Engineer: The target is a bacterial acylphosphatase: MKKHFKIKITGRVQGVWYRGSMQKKARQLGLSGFVRNETDGSVYAEAEGEEGKIKELVEWCRHGPELAKVEKVEVQEGAICEYMSFDILR

The starting binder is a nanobody, numbered sequentially along its chain: QVQLQESGGGLVQPGGSLRLSCAASGLSITDSVLSWYRQAPGKERELVATTSTSGGITQYADSVKGRFTISRDNAKNTVSLQMNSLKPEDTAVYYCNLELFTGYGEYDYWGQGTQVTVSS

Structure prediction before any mutation:
Amino acid sequence: MKKHFKIKITGRVQGVWYRGSMQKKARQLGLSGFVRNETDGSVYAEAEGEEGKIKELVEWCRHGPELAKVEKVEVQEGAICEYMSFDILR
Amino acid sequence: QVQLQESGGGLVQPGGSLRLSCAASGLSITDSVLSWYRQAPGKERELVATTSTSGGITQYADSVKGRFTISRDNAKNTVSLQMNSLKPEDTAVYYCNLELFTGYGEYDYWGQGTQVTVSS
């Protein structure tokens, strides 16, 4: 069953290739959605797809790419949006 | 070498329309984040519109929502901004921006800008 999750990643997560790395991981997992930087320094994402695959993505988010220092990952279920791919947004 | 070239600016009366275009060379715009920014005299540059790497998600500044539309044409390697119902406060230099995401980094590219003047 397709699920939608909103993900907020807090820490030293901007300027460390987080968005590009997350897009690559999400695509490998067959997920759709997007990732963007937030003005407060966090990274925000939405992921849609098979719930087990979303859980795998969230576990990856807790570590991120090598240069990231992730302090917190907040996850909230949301309504399906029917994204067609996993995109990077400004 | 990557180059962005804007076109379509000019003088227009309030209520009029203009379509800006940005042609990219030196890379494909596929899988790039594309945006339009503007800077009015004495003001800081502000984001006007942005479209996601696939083009499936767009976002706009509140001041232009419902009036401006960003679009991308991967086959022509261009991004456009349709500007309708123009107001004097839309007067600015408009810049095209491309963010490229690679396995080795993130890169920003900027055009030189095109002047839009909305005046009676």
């Amino acid at each position: 069953m397709k699920k939608h999750f909103k993900i907020k990643i807090t820490g030293r997560v901007q300027g460390v290739w987080y968005r590009g790395s997350m897009q690559k991981k999400a695509r490998q997992l067959g997920l759709s959605g997007f990732v963007r930087n937030e003005t407060d320094g966090s990274v925000y994402a939405e992921a849609e797809g098979e719930e087990g695959k979303i859980k795998e993505l969230v576990e990856w988010c807790r570590h991120g790419p090598e240069l990231a220092k992730v302090e917190k990952v907040e996850v909230q279920e949301g309504a399906i949006c029917e994204y067609m791919s996993f995109d990077i947004l400004r | 070498q990557v180059q962005l070239q804007e076109s379509g600016g000019g003088l227009v009366q309030p209520g009029g329309s203009l379509r800006l275009s940005c042609a990219a060379s030196g890379l494909s715009i596929t899988d790039s984040v594309l945006s339009w920014y503007r800077q009015a005299p004495g003001k800081e540059r502000e984001l006007v519109a942005t479209t996601s790497t696939s083009g499936g998600i767009t976002q706009y500044a509140d001041s232009v929502k419902g009036r401006f539309t960003i679009s991308r044409d991967n086959a022509k390697n261009t991004v456009s901004l349709q500007m309708n119902s123009l107001k004097p406060e839309d007067t600015a230099v408009y810049y095209c921006n491309l963010e490229l995401f690679t396995g080795y980094g993130e890169y920003d590219y900027w055009g030189q800008g095109t002047q839009v003047t909305v005046s009676s």

How does it sit?

Analyst: Its CDR2 lies along the target's last strand, around Asp87 and Ile88, while CDR3 reaches the target's Trp17 and Arg19. Framework, CDR1, CDR2 and CDR3 residues all meet the target's terminal Arg90. Every structure and change in binding here is computed, not measured.

Engineer: What does glutamate in place of Gln59 do?

Analyst: Computed binding goes up. This CDR2 glutamine only grazes the target's Arg36 and Leu89. Glutamate is similar in size but negative, and forms a salt bridge with Arg36, the likely source of the gain. This mutant becomes the running best.

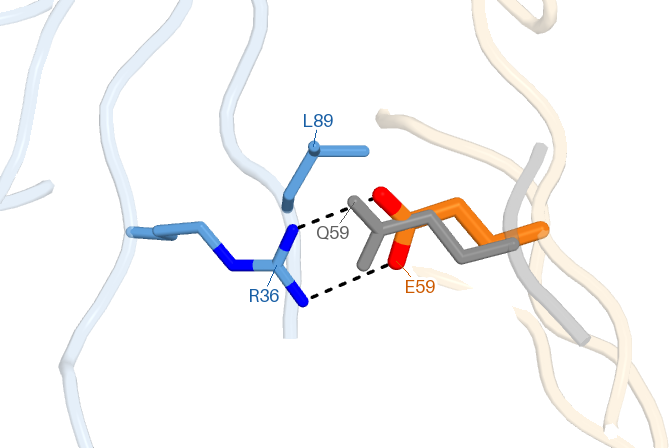
Glutamate in place of Gln59, near the target's Arg36 and Leu89, with old side chains gray, new ones orange and target residues blue. Dashes in these pictures mark polar contacts in a single prediction; the discussion ignores those that don't recur across predictions.

Engineer: And tryptophan in place of Ser35, in CDR1?

Analyst: It is predicted to destabilize the complex severely. The serine just brushes the target's Arg90, and the mutant has no reliable modelled pose. There may be no room for so large a ring.

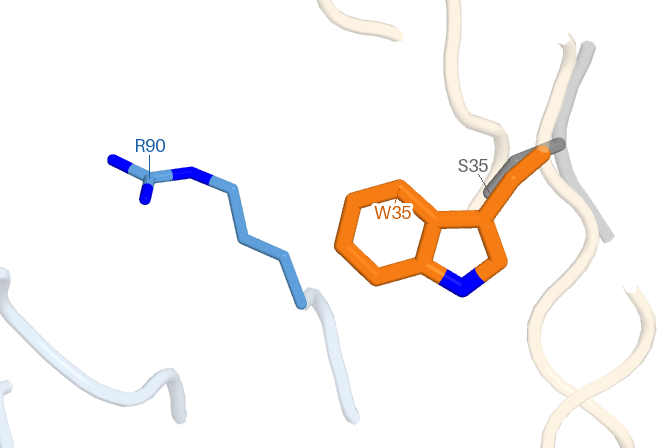
Tryptophan in place of Ser35, with the target's Arg90.

Engineer: What about asparagine in place of Ser52?

Analyst: The modelled interaction gets far weaker. This CDR2 serine rests against the target's Asp87 and hydrogen-bonds to it. Asparagine can also donate hydrogen bonds, but the mutant cannot be placed with confidence, suggesting that the site needs something as compact as serine.

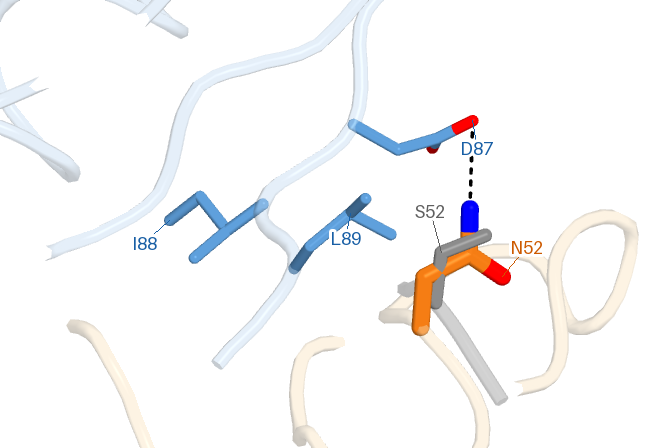
Asparagine in place of Ser52, with the target's Asp87, Ile88 and Leu89.

Engineer: Nearby, arginine in place of Ser54?

Analyst: That is predicted to be harmful. Serine hydrogen-bonds to the target's Ser85 and Asp87. Arginine loses those bonds and brings a positive charge near the target's Arg27, which probably adds repulsion.

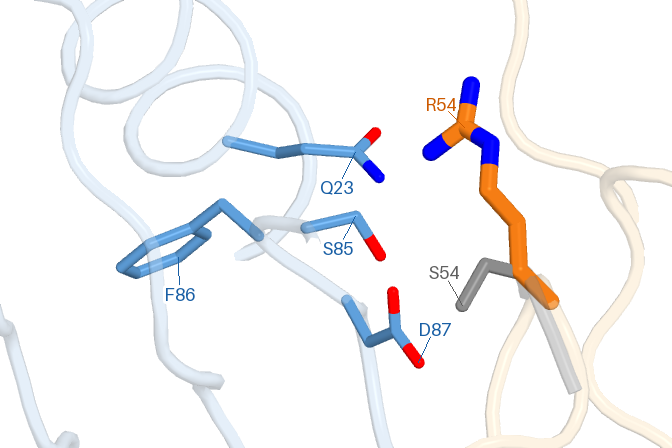
Arginine in place of Ser54, with the target's Gln23, Ser85, Phe86 and Asp87.

Engineer: How does arginine in place of Thr53 fare?

Analyst: Computed binding goes down. Arginine keeps the threonine's hydrogen bond to the target's Gln23, and its packing and backbone pairing with Ile88. But it loses another bond to the Ile88 backbone and approaches the like-charged Arg27. Despite some new contacts, the binder also loses hydrogen bonds from its Tyr37 to Arg90 and its Ser54 to Ser85, so the disturbance seems to spread.

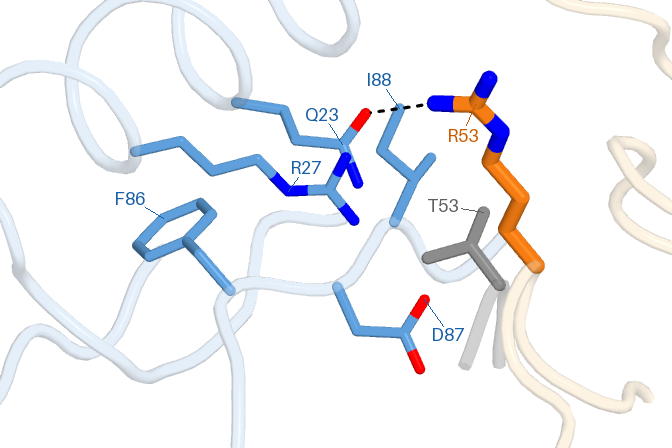
Arginine in place of Thr53, with the target's Gln23, Arg27, Asp87 and Ile88.

Engineer: Suppose we have tyrosine in place of Asp31 and leucine in place of Thr102.

Analyst: Together they weaken the modelled interaction. In CDR1, Asp31 gives up a salt bridge with the target's Arg27; in CDR3, Thr102 gives up a faint contact with Trp17. Neither replacement holds a steady contact, though the binder's Tyr104 gains a backbone hydrogen bond to Trp17. The lost bridge is a plausible cause, but this pair cannot separate the effects.

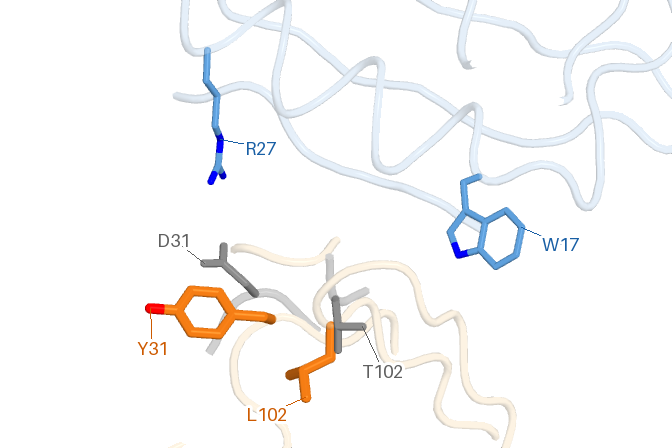
Tyrosine in place of Asp31 and leucine in place of Thr102, with the target's Trp17 and Arg27.

Engineer: What happens with valine in place of Ile57?

Analyst: Computed binding drops. Both side chains pack from CDR2 against the target's Phe34, Tyr83 and Leu89, so the contacts alone don't explain it. Valine, one carbon smaller, may fill this hydrophobic patch less well.

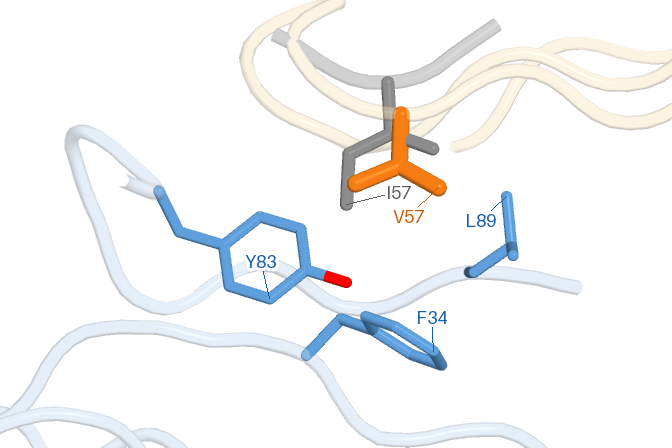
Valine in place of Ile57, with the target's Phe34, Tyr83 and Leu89.

Engineer: And threonine in place of both Ser52 and Ser54?

Analyst: The pair is predicted to be very harmful. The serines hydrogen-bond to the target's Asp87, and although threonine retains a hydroxyl, no dependable pose emerges. The added methyl groups may crowd the strand, but either mutation could be responsible.

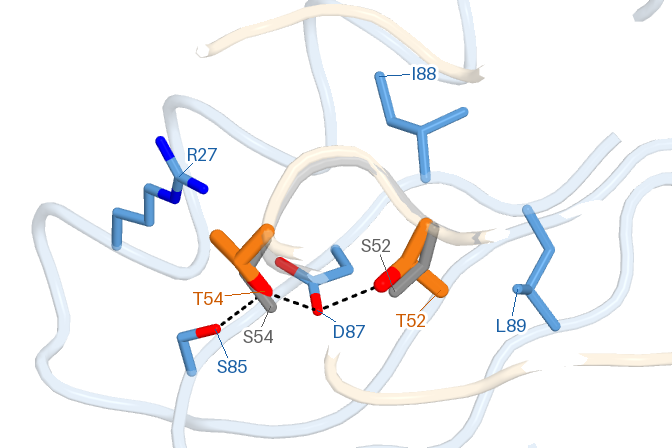
Threonine in place of Ser52 and Ser54, with the target's Ser85, Asp87, Ile88 and Leu89.

Engineer: In CDR3, glycine in place of Glu106?

Analyst: It is predicted to destabilize the complex. Glutamate lies against the target's Trp17 and forms a salt bridge with Arg19. Glycine has no side chain for either job and hardly reaches Trp17, which likely explains the loss.

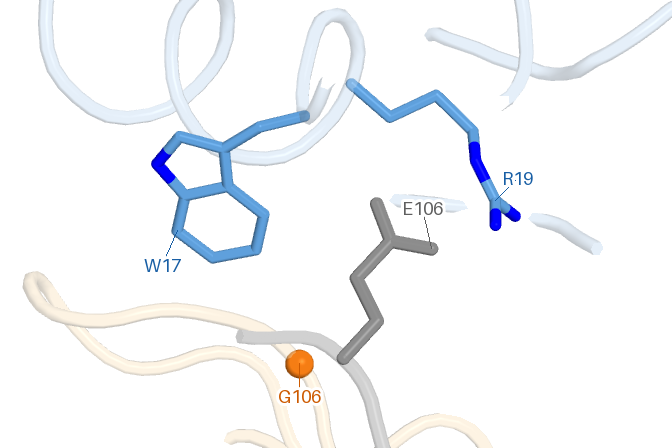
Glycine in place of Glu106, with the target's Trp17 and Arg19.

Engineer: What of tyrosine in place of Phe101?

Analyst: The modelled interaction gets stronger. Either ring packs from CDR3 against the target's Arg19 and Ile88. The added hydroxyl shows no new bond, and the binder's Glu99 loses its salt bridge with Arg19, so the contacts leave the gain unexplained. Tyr101 joins Glu59 in the running best.

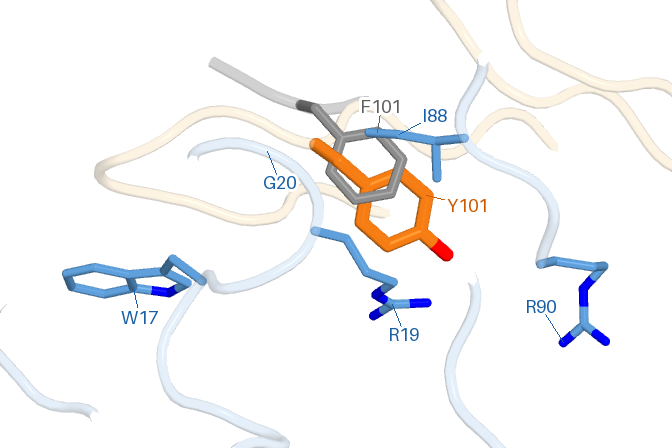
Tyrosine in place of Phe101, with the target's Trp17, Arg19, Ile88 and Arg90.

Engineer: Serine in place of Gly56?

Analyst: It is predicted to be harmless, with binding about the same. This CDR2 glycine skims the target's Asp87, and serine adds a hydrogen bond to it. Asp87 already has binder partners, so another may add little. The running best keeps glycine.

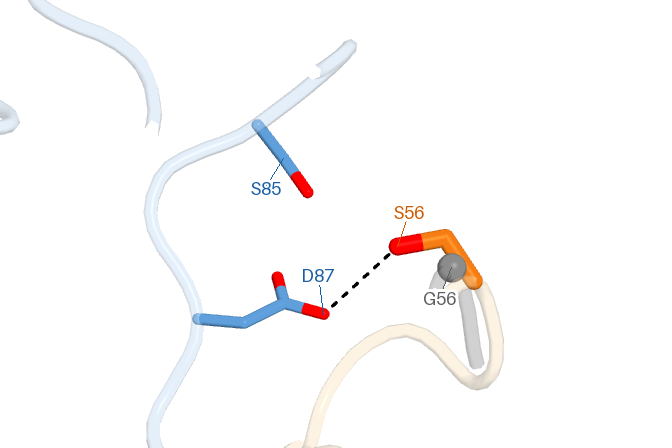
Serine in place of Gly56, with the target's Ser85 and Asp87.

Engineer: How about proline in place of Ser35 with glutamine in place of Gly103?

Analyst: Computed binding falls sharply, and the mutant's placement is uncertain. Ser35 lightly touches the target's Arg90, and Gly103, in CDR3, lies close to its Trp17, Gly20 and Ser21. Proline could distort the binder's strand, or glutamine could be too long; the pair doesn't tell us which.

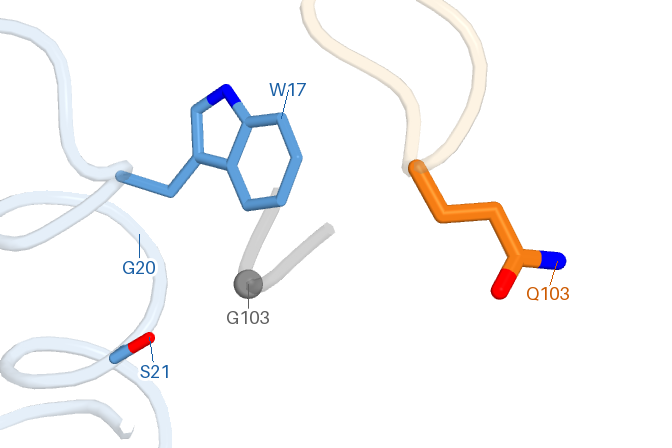
Glutamine in place of Gly103, laid onto the earlier design's pose, with the target's Trp17, Gly20 and Ser21.

Engineer: What does serine in place of Asp31 do?

Analyst: The modelled interaction weakens. The salt bridge with the target's Arg27 disappears, and serine finds no lasting contact. Since the earlier tyrosine also lacks the charge, both results fit a preference for an acid here.

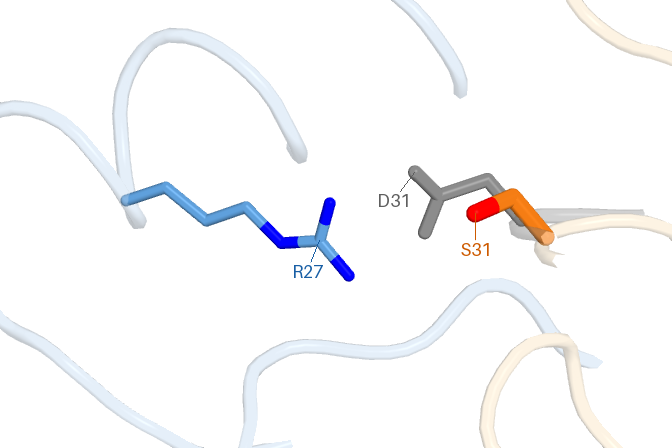
Serine in place of Asp31, with the target's Arg27.

Engineer: And glycine in place of Tyr104?

Analyst: That is predicted to be harmful. Both residues make only glancing contact with the target's Trp17, so the contacts offer no clear reason. Glycine may leave CDR3 too flexible.

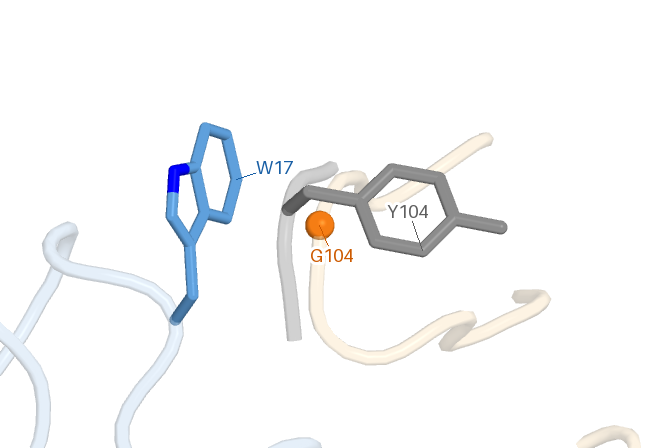
Glycine in place of Tyr104, with the target's Trp17.

Engineer: Next door, valine in place of Gly105?

Analyst: Computed binding goes down steeply, although the slight contact with the target's Trp17 is unchanged. The cause may lie within the loop, since glycine allows backbone angles that branched valine resists.

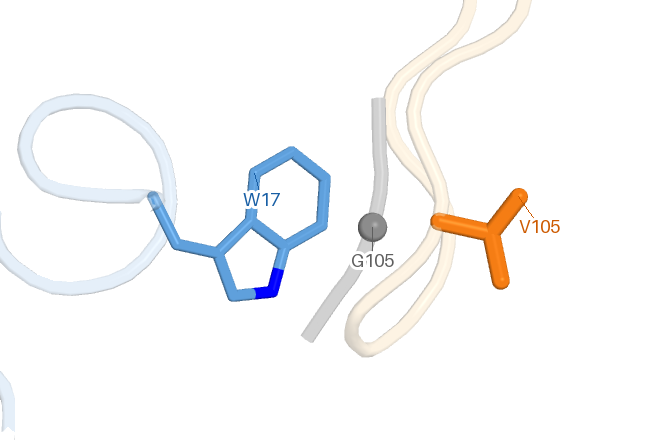
Valine in place of Gly105, with the target's Trp17.

Engineer: What about serine in place of Gly56 together with alanine in place of Gly103?

Analyst: The combination is predicted to stabilize the complex. Ser56 again hydrogen-bonds to the target's Asp87. Where Gly103 only brushes the surface, alanine packs against the target's Ser21, and the binder's Tyr104 gains a hydrogen bond to Lys24. Because Ser56 alone changes little, alanine probably supplies the gain, though the two may cooperate. Both enter the running best.

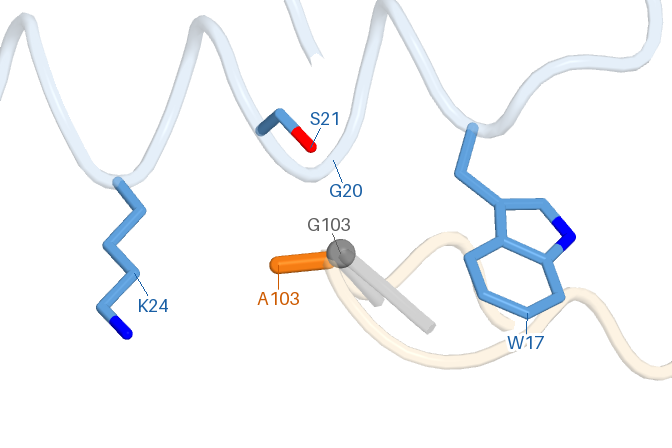
Alanine in place of Gly103, with the target's Trp17, Gly20, Ser21 and Lys24.

Engineer: Which design is best overall?

Analyst: That one, carrying Ser56, Glu59, Tyr101 and Ala103. Its predicted binding is far stronger than the starting design's, with moderate confidence in the modelled interface.

Its sequence is: QVQLQESGGGLVQPGGSLRLSCAASGLSITDSVLSWYRQAPGKERELVATTSTSGSITEYADSVKGRFTISRDNAKNTVSLQMNSLKPEDTAVYYCNLELYTAYGEYDYWGQGTQVTVSS

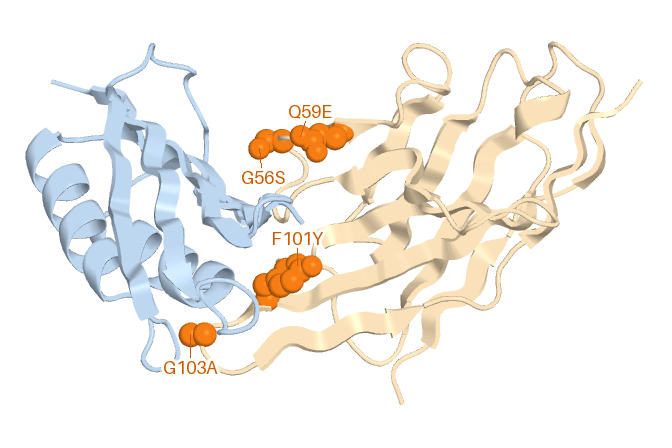
The final complex, with the target pale blue, the binder pale orange and side chains that differ from the start as orange spheres.

Engineer: So what does this target want from a binder?

Analyst: The predictions favor acids facing its arginines: the binder's Asp31 at Arg27, Glu59 at Arg36 and Glu106 at Arg19. The binder's Glu99 and Tyr37 also hold Arg90, though neither is tested by mutation. Along the target's last strand, they favor compact hydroxyl residues, with Ser52 and Ser54 bonding to Asp87 and Thr53 pairing with Ile88, plus isoleucine at binder position 57 against Phe34 and Leu89. In CDR3, they favor tyrosines at 101 and 104, a small alanine at 103 and glycine at 105. They argue against positive charge near the target's Arg27, extra bulk at binder positions 35, 52 and 105, and trimming the side chains at 57, 104 and 106.